Side-chain replacements in a minibinder against an AAA family ATPase

The target was an AAA family ATPase from Oceanospirillales.

Target sequence: MERIVVLGNGGSGKSFLSEEIVKANGNKLISLDDLFWEPDGFNTKRPKEIVKSDIERLKVKSNWVVEGVFGALAEAFMPYSDFVIFLDIPWEVCKASMLSRARQGQTDESLNRLIDWCAEYYTRDGKNSHSFHYALYEYFSGNKLRLESRTQVNEWLENINQARSHLTGYQ

Starting binder sequence: MKSFKVKLKKGTSKKFKKRFKKTEKFADEYMDKAFKVMKENKNSKNAKAAKLYARELMNAAQEMIEYVLDQEGQ

Folding the sequences together gives this model.
């Protein structure tokens, strides 16, 4: 597992899983959110040609984990990937995670609308939807994994950590 | 603040123009909220959670705009 694509809804644990893979294997972490959006304080999209140029440069690297909801950006990495993970997590689990992160007094209308929008991930068409993410996963011809619960995610992470620990000994 | 600059096709219906304007307003509100959340939590123990929440708002705003445009063939 050298070049990994991680897909899923808001609240599915893409960032957590990707960080744990990096801890276990040392992959370079690539956030699709960081490719798409300008740095802090601008709240604007990065220029399309800059995003495209960054993707062309990054996708040919020998070792990375790319994660995000942006299906079109993820699709550009797919021909170069060795492994695809689809976090196909039930909505109620994703919702609970989003509410937990927002609990710092975030019970306003914006949060409620965000919850409703992410709930529609499973029924909406478009490139940041369940149907598009599932198609990327389904049509990938290499090694792939669909994880449907926190239990399955944790079991998989334990397996890769034990395999690494066994191979590297005590360090 | 207007974070999205979208020009609709010539001949677009009045009904859709009204719907899209409402969508733009909601998307701009999400972008403003995301900025406020990140700014207020920049140097706090909650900065990581706040950044994740802000990014979810920004992603939703972008996708709302794209989804509505796609439904009308824009």
């Amino acid at each position: 597992m050298e070049r990994i694509v991680v897909l899923g809804n808001g609240g599915s644990g893409k960032s957590f899983l990707s960080e744990e893979i990096v801890k276990a294997n040392g992959n370079k972490l690539i956030s699709l959110d960081d490719l798409f959006w300008e740095p802090d304080g601008f709240n604007t999209k990065r220029p399309k040609e800059i995003v495209k140029s960054d993707i062309e440069r990054l996708k040919v690297k020998s070792n990375w984990v790319v994660e995000g909801v942006f299906g079109a950006l993820a699709e550009a990495f797919m021909p170069y990937s060795d492994f695809v993970i689809f976090l196909d997590i039930p909505w109620e689990v994703c919702k609970a995670s989003m509410l937990s992160r927002a609990r710092q007094g975030q019970t306003d209308e914006s949060l409620n609308r965000l919850i409703d929008w992410c709930a529609e991930y499973y029924t909406r068409d478009g490139k940041n939807s369940h149907s598009f993410h599932y198609a990327l996963y389904e049509y990938f011809s290499g090694n792939k994994l669909r994880l449907e619960s926190r239990t399955q995610v944790n079991e998989w992470l334990e397996n890769i950590n034990q395999a690494r620990s066994h191979l590297t000994g005590y360090q | 603040m207007k974070s999205f600059k979208v020009k609709l096709k010539k001949g677009t219906s009045k009904k859709f123009k009204k719907r899209f304007k409402k969508t733009e307003k909601f998307a701009d509100e999400y972008m403003d909220k995301a900025f406020k959340v990140m700014k207020e939590n920049k140097n706090s123990k909650n900065a990581k959670a706040a950044k994740l929440y802000a990014r979810e708002l920004m992603n939703a705003a972008q996708e709302m705009i794209e989804y509505v445009l796609d439904q009308e063939g824009q």

Binding was never measured; all structures and outcomes here are computed predictions.

The first design made the replacement N59K in the binder's second helix, where the asparagine hydrogen-bonded to target D33 and W37 and lay against V69 and F70. The predicted effect on binding was strongly unfavorable. The binder could no longer be placed reliably, probably because a long, charged lysine could not reproduce the short amide's hydrogen bonds. The starting sequence remained the baseline, the best design so far.

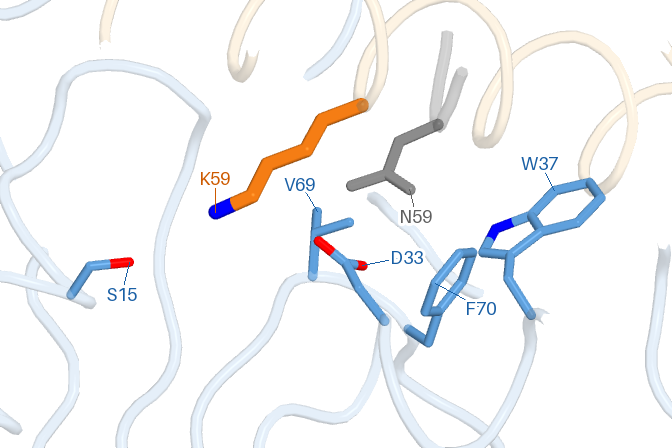
N59K near target D33, W37, V69 and F70, with the old side chain gray, the new one orange and target residues blue. Dashes in these pictures mark polar contacts in a single prediction; the discussion ignores those that don't recur across predictions.

A60M changed the neighboring alanine, which rested on target W117. This form was predicted to grip the target far less tightly than the baseline. No dependable binding arrangement emerged, suggesting that there was little room for more than a methyl group against the tryptophan.

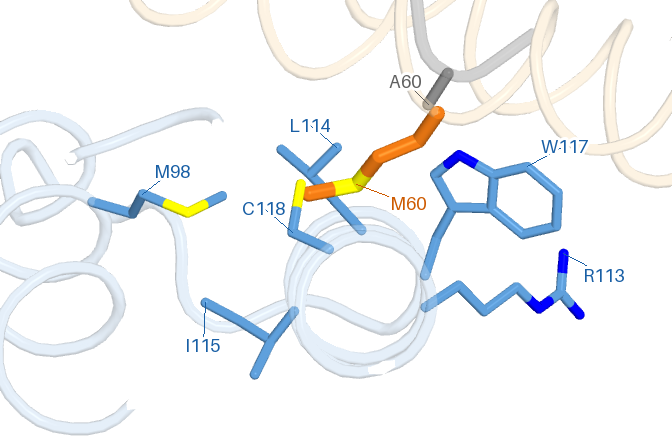
A60M overlaid on the baseline pose, near target M98, L114 and W117.

L57I altered a second-helix leucine in contact with target L114. In the prediction, the variant looked like a much worse binder than the baseline. Its position was uncertain. Isoleucine is the same size as leucine but branches closer to the backbone, so it may have suited the surface or the helix less well.

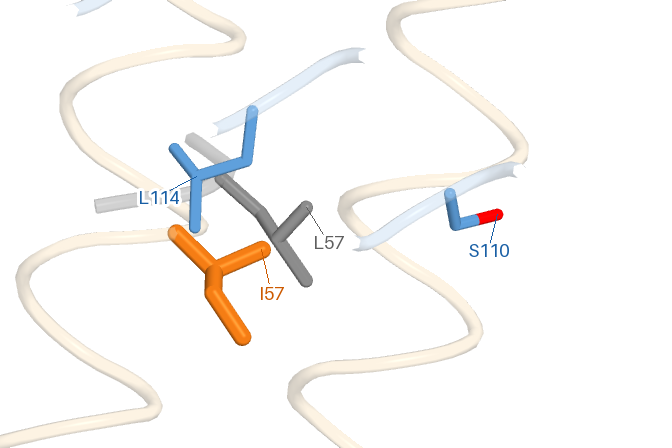
L57I beside target S110 and L114.

F35E replaced a first-helix phenylalanine that lay against G41 and N43 in a target loop. The variant's computed affinity was higher, and it became the baseline. The glutamate only grazed target N43. Binder A49 gained contact with target R101, while binder N46 lost its hydrogen bond to target Q104 and binder Y53 left target Q106. Perhaps this position suited a water-friendly side chain, but the contacts did not explain the gain.

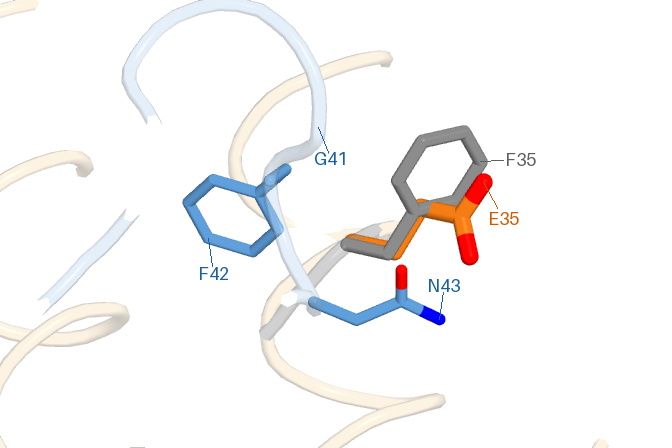
F35E beside target G41, F42 and N43.

E63R reversed the charge of a second-helix glutamate that formed a salt bridge with target R124, hydrogen-bonded to W117 and touched N128. It was predicted to render the binder far less potent at binding than the baseline. No reliable complex resulted, plausibly because a bulky positive side chain now faced the target's arginine.

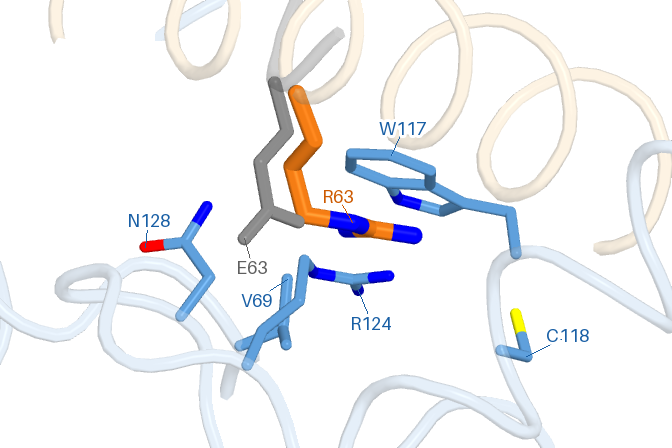
E63R overlaid on the baseline pose, near target W117, R124 and N128.

The next design paired E63Q, at that same glutamate, with Y30L, at a first-helix tyrosine that contacted target S110 and R113 and hydrogen-bonded to the L114 backbone. The predicted effect on binding was favorable, and both replacements were carried forward. Binder L30 touched only target S110, while binder Q63 kept the interactions with target W117 and N128 without the salt bridge. Binder K33 and L57 also reached target S110, and binder E66 hydrogen-bonded to target N128, though binder A49 drew back from target R101. A negative charge at position 63 thus seemed dispensable, but neither replacement could be credited alone.

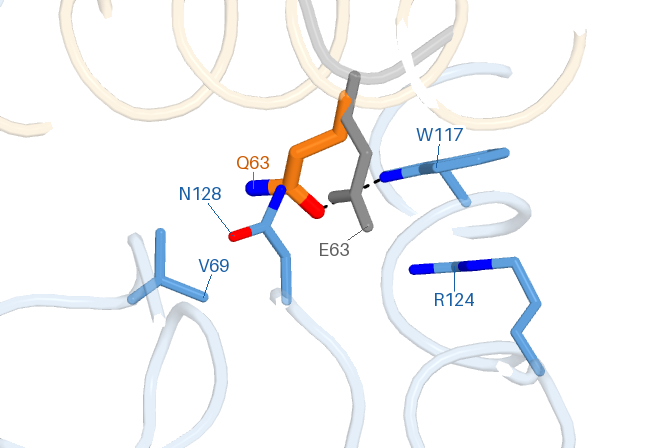
E63Q among target V69, W117, R124 and N128.

K48I removed a second-helix lysine that was salt-bridged to target E19. This form was modelled as gripping the target much less tightly than the baseline. It found no trustworthy placement, possibly because isoleucine offered the target's carboxylate no polar partner.

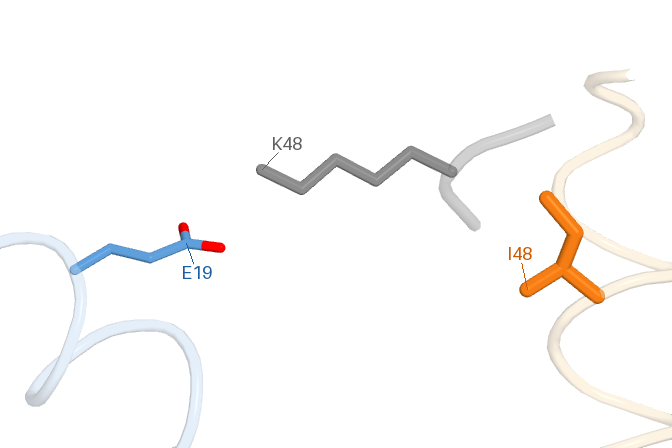
K48I overlaid on the baseline pose, beside target E19.

E56L replaced a second-helix glutamate that paired with target R101 and lay against G10 and L114. As computed, the variant looked like a far worse binder than the baseline. Its docking was unresolved. A purely hydrophobic tip probably sat poorly between the target's arginine and its glycine-rich loop.

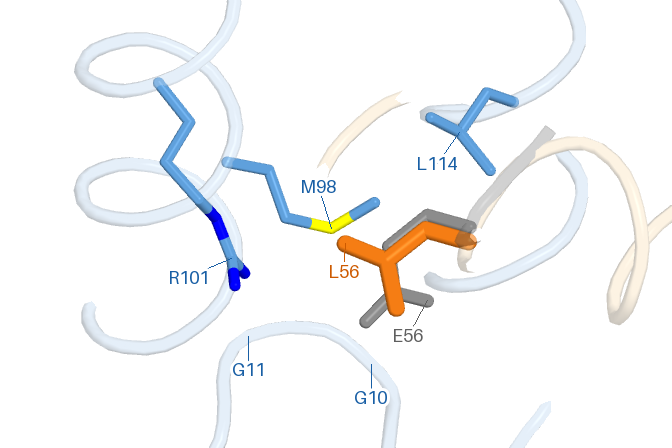
E56L overlaid on the baseline pose, near target G10, R101 and L114.

N46F and A49L came together. Binder N46, in the loop between the helices, only brushed target Q104, and binder A49, on the second helix, only brushed target R101. The variant's predicted affinity was far lower than the baseline's. With no credible complex to inspect, crowding by one or both larger side chains was only a guess.

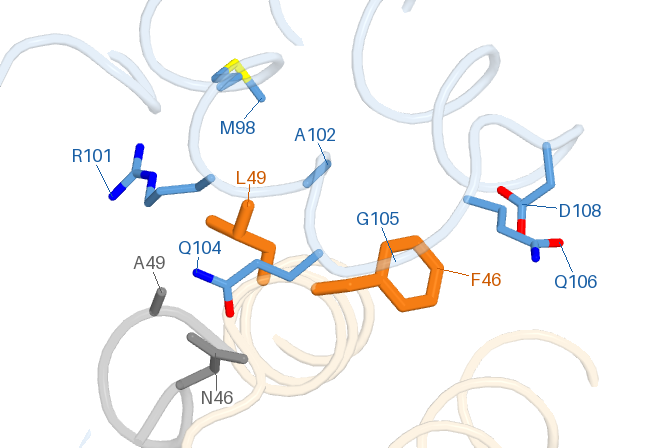
A49L and N46F overlaid on the baseline pose, near target R101, A102 and Q104.

E56Q returned to the binder glutamate that bridged to target R101. It was expected to leave the binder about equally potent at binding, and the baseline stood. Glutamine kept contact with target L114 but lost the salt bridge and the contact with G10. Set beside E56L, this suggested that polarity or shape mattered more here than charge.

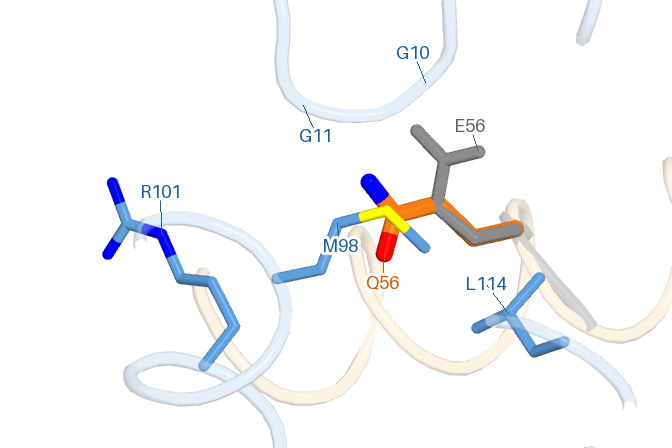
E56Q near target G10, R101 and L114.

E29R and E66L replaced two binder glutamates: one on the first helix, salt-bridged to target R113, and one on the second, hydrogen-bonded to target N128. The computed call on binding was strongly unfavorable relative to the baseline. The new arginine merely skimmed target E109 and S110, and the leucine scarcely reached N128. Binder F4 met target W37 and binder E56 hydrogen-bonded to the target G11 backbone, without compensating. Repulsion from target R113 may have contributed, but the two replacements were not separated.

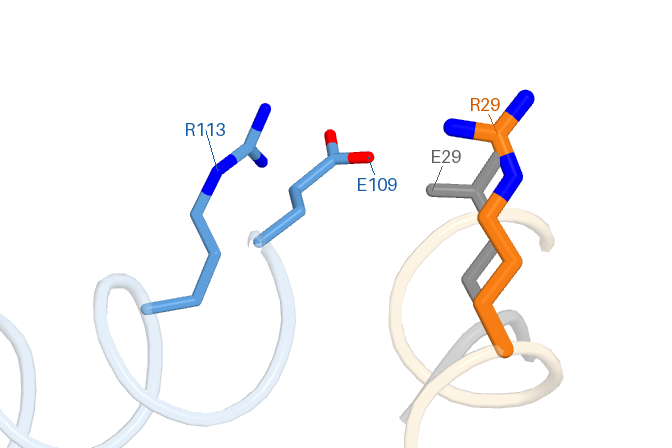
E29R near target E109 and R113.

F26I changed a first-helix phenylalanine that leaned on target R113. This form was predicted to grip the target more tightly, and it became the baseline. Isoleucine still contacted that arginine, while binder E29 lost its salt bridge to it and binder E56 gained a hydrogen bond to the target G11 backbone. The smaller side chain may have let the helices settle more comfortably.

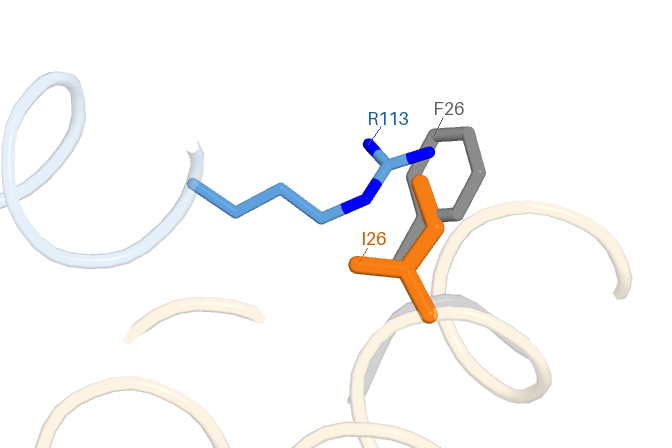
F26I beside target R113.

L30M lengthened the binder leucine that touched target S110. The modelled variant looked like neither a better nor a worse binder than the baseline, and was not kept. Methionine additionally reached target R113 and L114, and binder M64 met target R113. However, binder N59 lost contact with target V69 and binder E66 lost its hydrogen bond to target N128, so gains and losses may have cancelled.

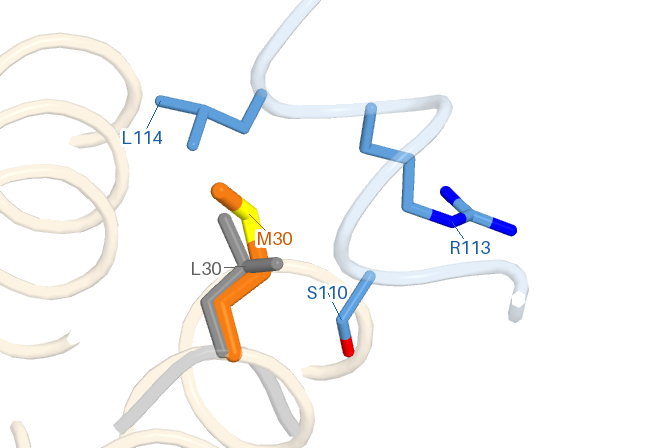
L30M beside target S110, R113 and L114.

Another design combined E35Q, L52E and E56D. In the baseline, binder E35 now rested on target F42 and binder L52 on target R101, while binder E56 engaged target G11, M98, R101 and L114. Predicted affinity was about the same, and the baseline was retained. Binder E52 and D56 both formed salt bridges with target R101, but the shorter aspartate lacked the hydrogen bond to target G11, and binder Q35 hardly met the target. The added charge pairing may simply have offset those losses.

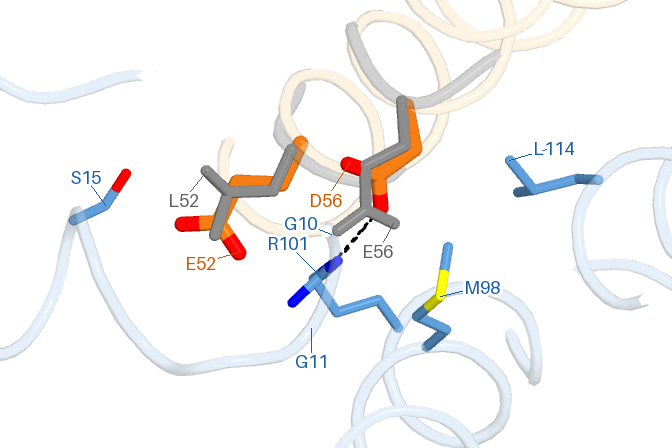
E56D and L52E near target G11, M98, R101 and L114.

E29L, E35D and Y67V were made together. Binder E29 had grazed target S110, binder E35 had touched target F42, and binder Y67, on the second helix, had lain against target W117 and R124. The trio was predicted to leave binding about as potent as the baseline's, and was not adopted. The binder shifted: the leucine met target E109, the valine met W117 and N128, and the aspartate had no lasting partner. Binder S3 and F4 picked up contacts around target W37 and N43 as binder M31 lost its packing there, perhaps an even trade. Binder K48 also lost its salt bridge, so that bond alone probably did not explain K48I.

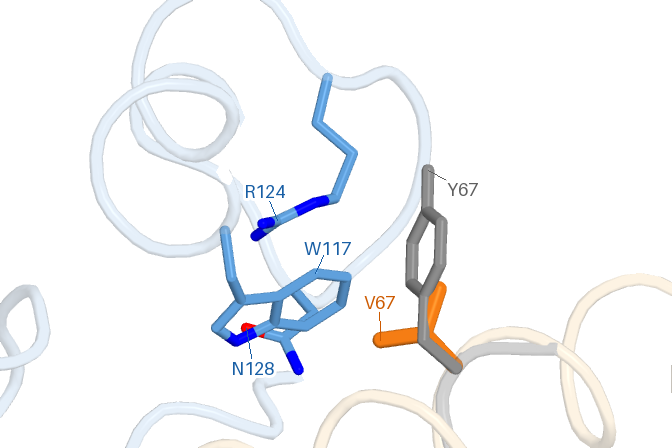
Y67V near target W117, R124 and N128, with the old binder overlaid on the new pose.

N46Y changed only the binder loop asparagine that brushed target Q104. Its predicted effect on binding was neutral, leaving the baseline in place. Tyrosine found no consistent partner, which may explain the indifference despite some reshuffled contacts elsewhere. Tolerance of an aromatic ring here made A49L the likelier source of trouble in the earlier pair.

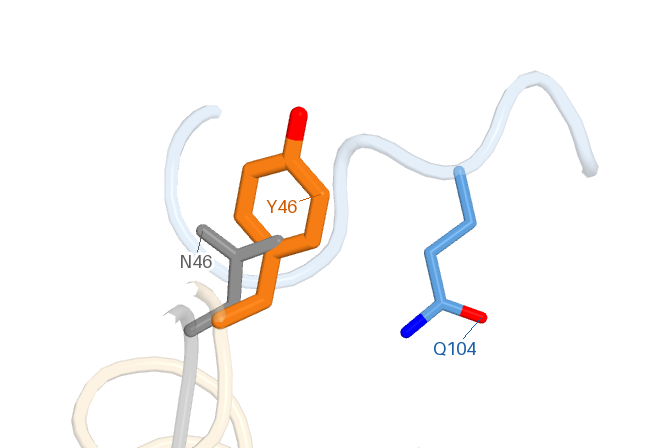
N46Y near target Q104.

S3Y, N46R and Q63M were then combined. Binder S3, near the amino terminus, had grazed target N43, and binder N46 had grazed target Q104; binder Q63 had hydrogen-bonded to target W117 and touched N128. This form was predicted to grip the target more tightly than the baseline, and all three were kept. The tyrosine lay against target N43. The arginine hydrogen-bonded to the backbone of target S100 and R101 and rested on R103. The methionine gave up the hydrogen bond but contacted target V69 and F70 as well as W117 and N128, while binder N59 left V69. Anchoring the loop and filling a hydrophobic patch were both plausible benefits, though no replacement was tested alone.

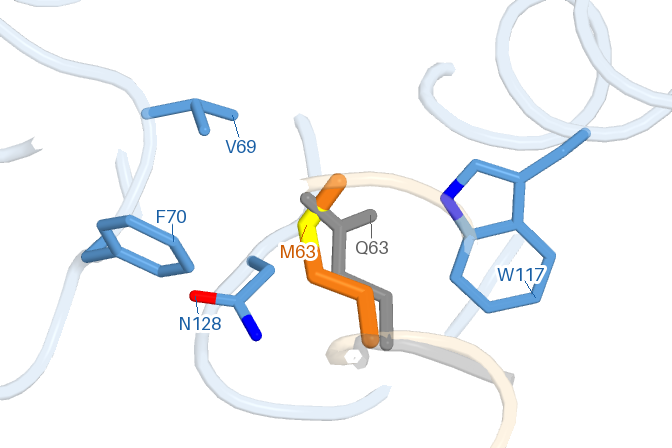
Q63M among target V69, F70, W117 and N128.

That design was the best overall, with a confidently modelled interface and far better predicted binding than the start. It carried S3Y, F26I, Y30L, F35E, N46R and E63M.

Final binder sequence: MKYFKVKLKKGTSKKFKKRFKKTEKIADELMDKAEKVMKENKNSKRAKAAKLYARELMNAAQMMIEYVLDQEGQ

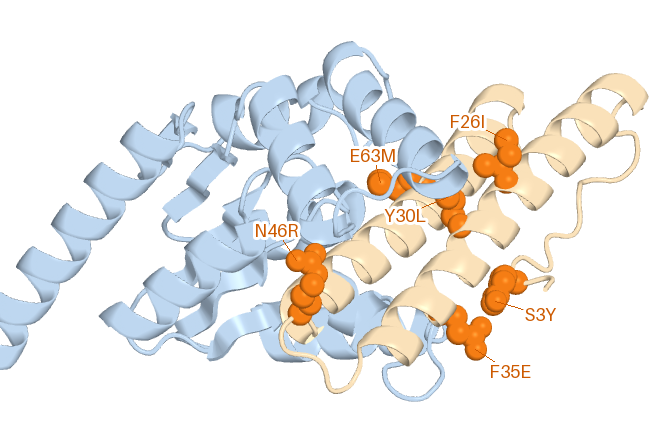
The whole final complex, with the target pale blue, the binder pale orange and side chains that differ from the start as orange spheres.

For this target, the predictions favored an interface carried mainly by the binder's second helix: leucine at 57 against target L114, asparagine at 59 bonding to target D33 and W37, and a small alanine at 60 against target W117. They also favored lysine at 48 near target E19, an acid or amide at 56 near target R101, and an uncharged glutamine or methionine at 63. Around that core they preferred isoleucine to phenylalanine at binder position 26 and a polar residue at 35, with leucine at 30, tyrosine at 3 and arginine at 46 supported only in combinations. They disfavored positive charge at binder positions 59 and 63, bulk at 60, isoleucine at 48 or 57, leucine at 56, and the pairs N46F with A49L and E29R with E66L.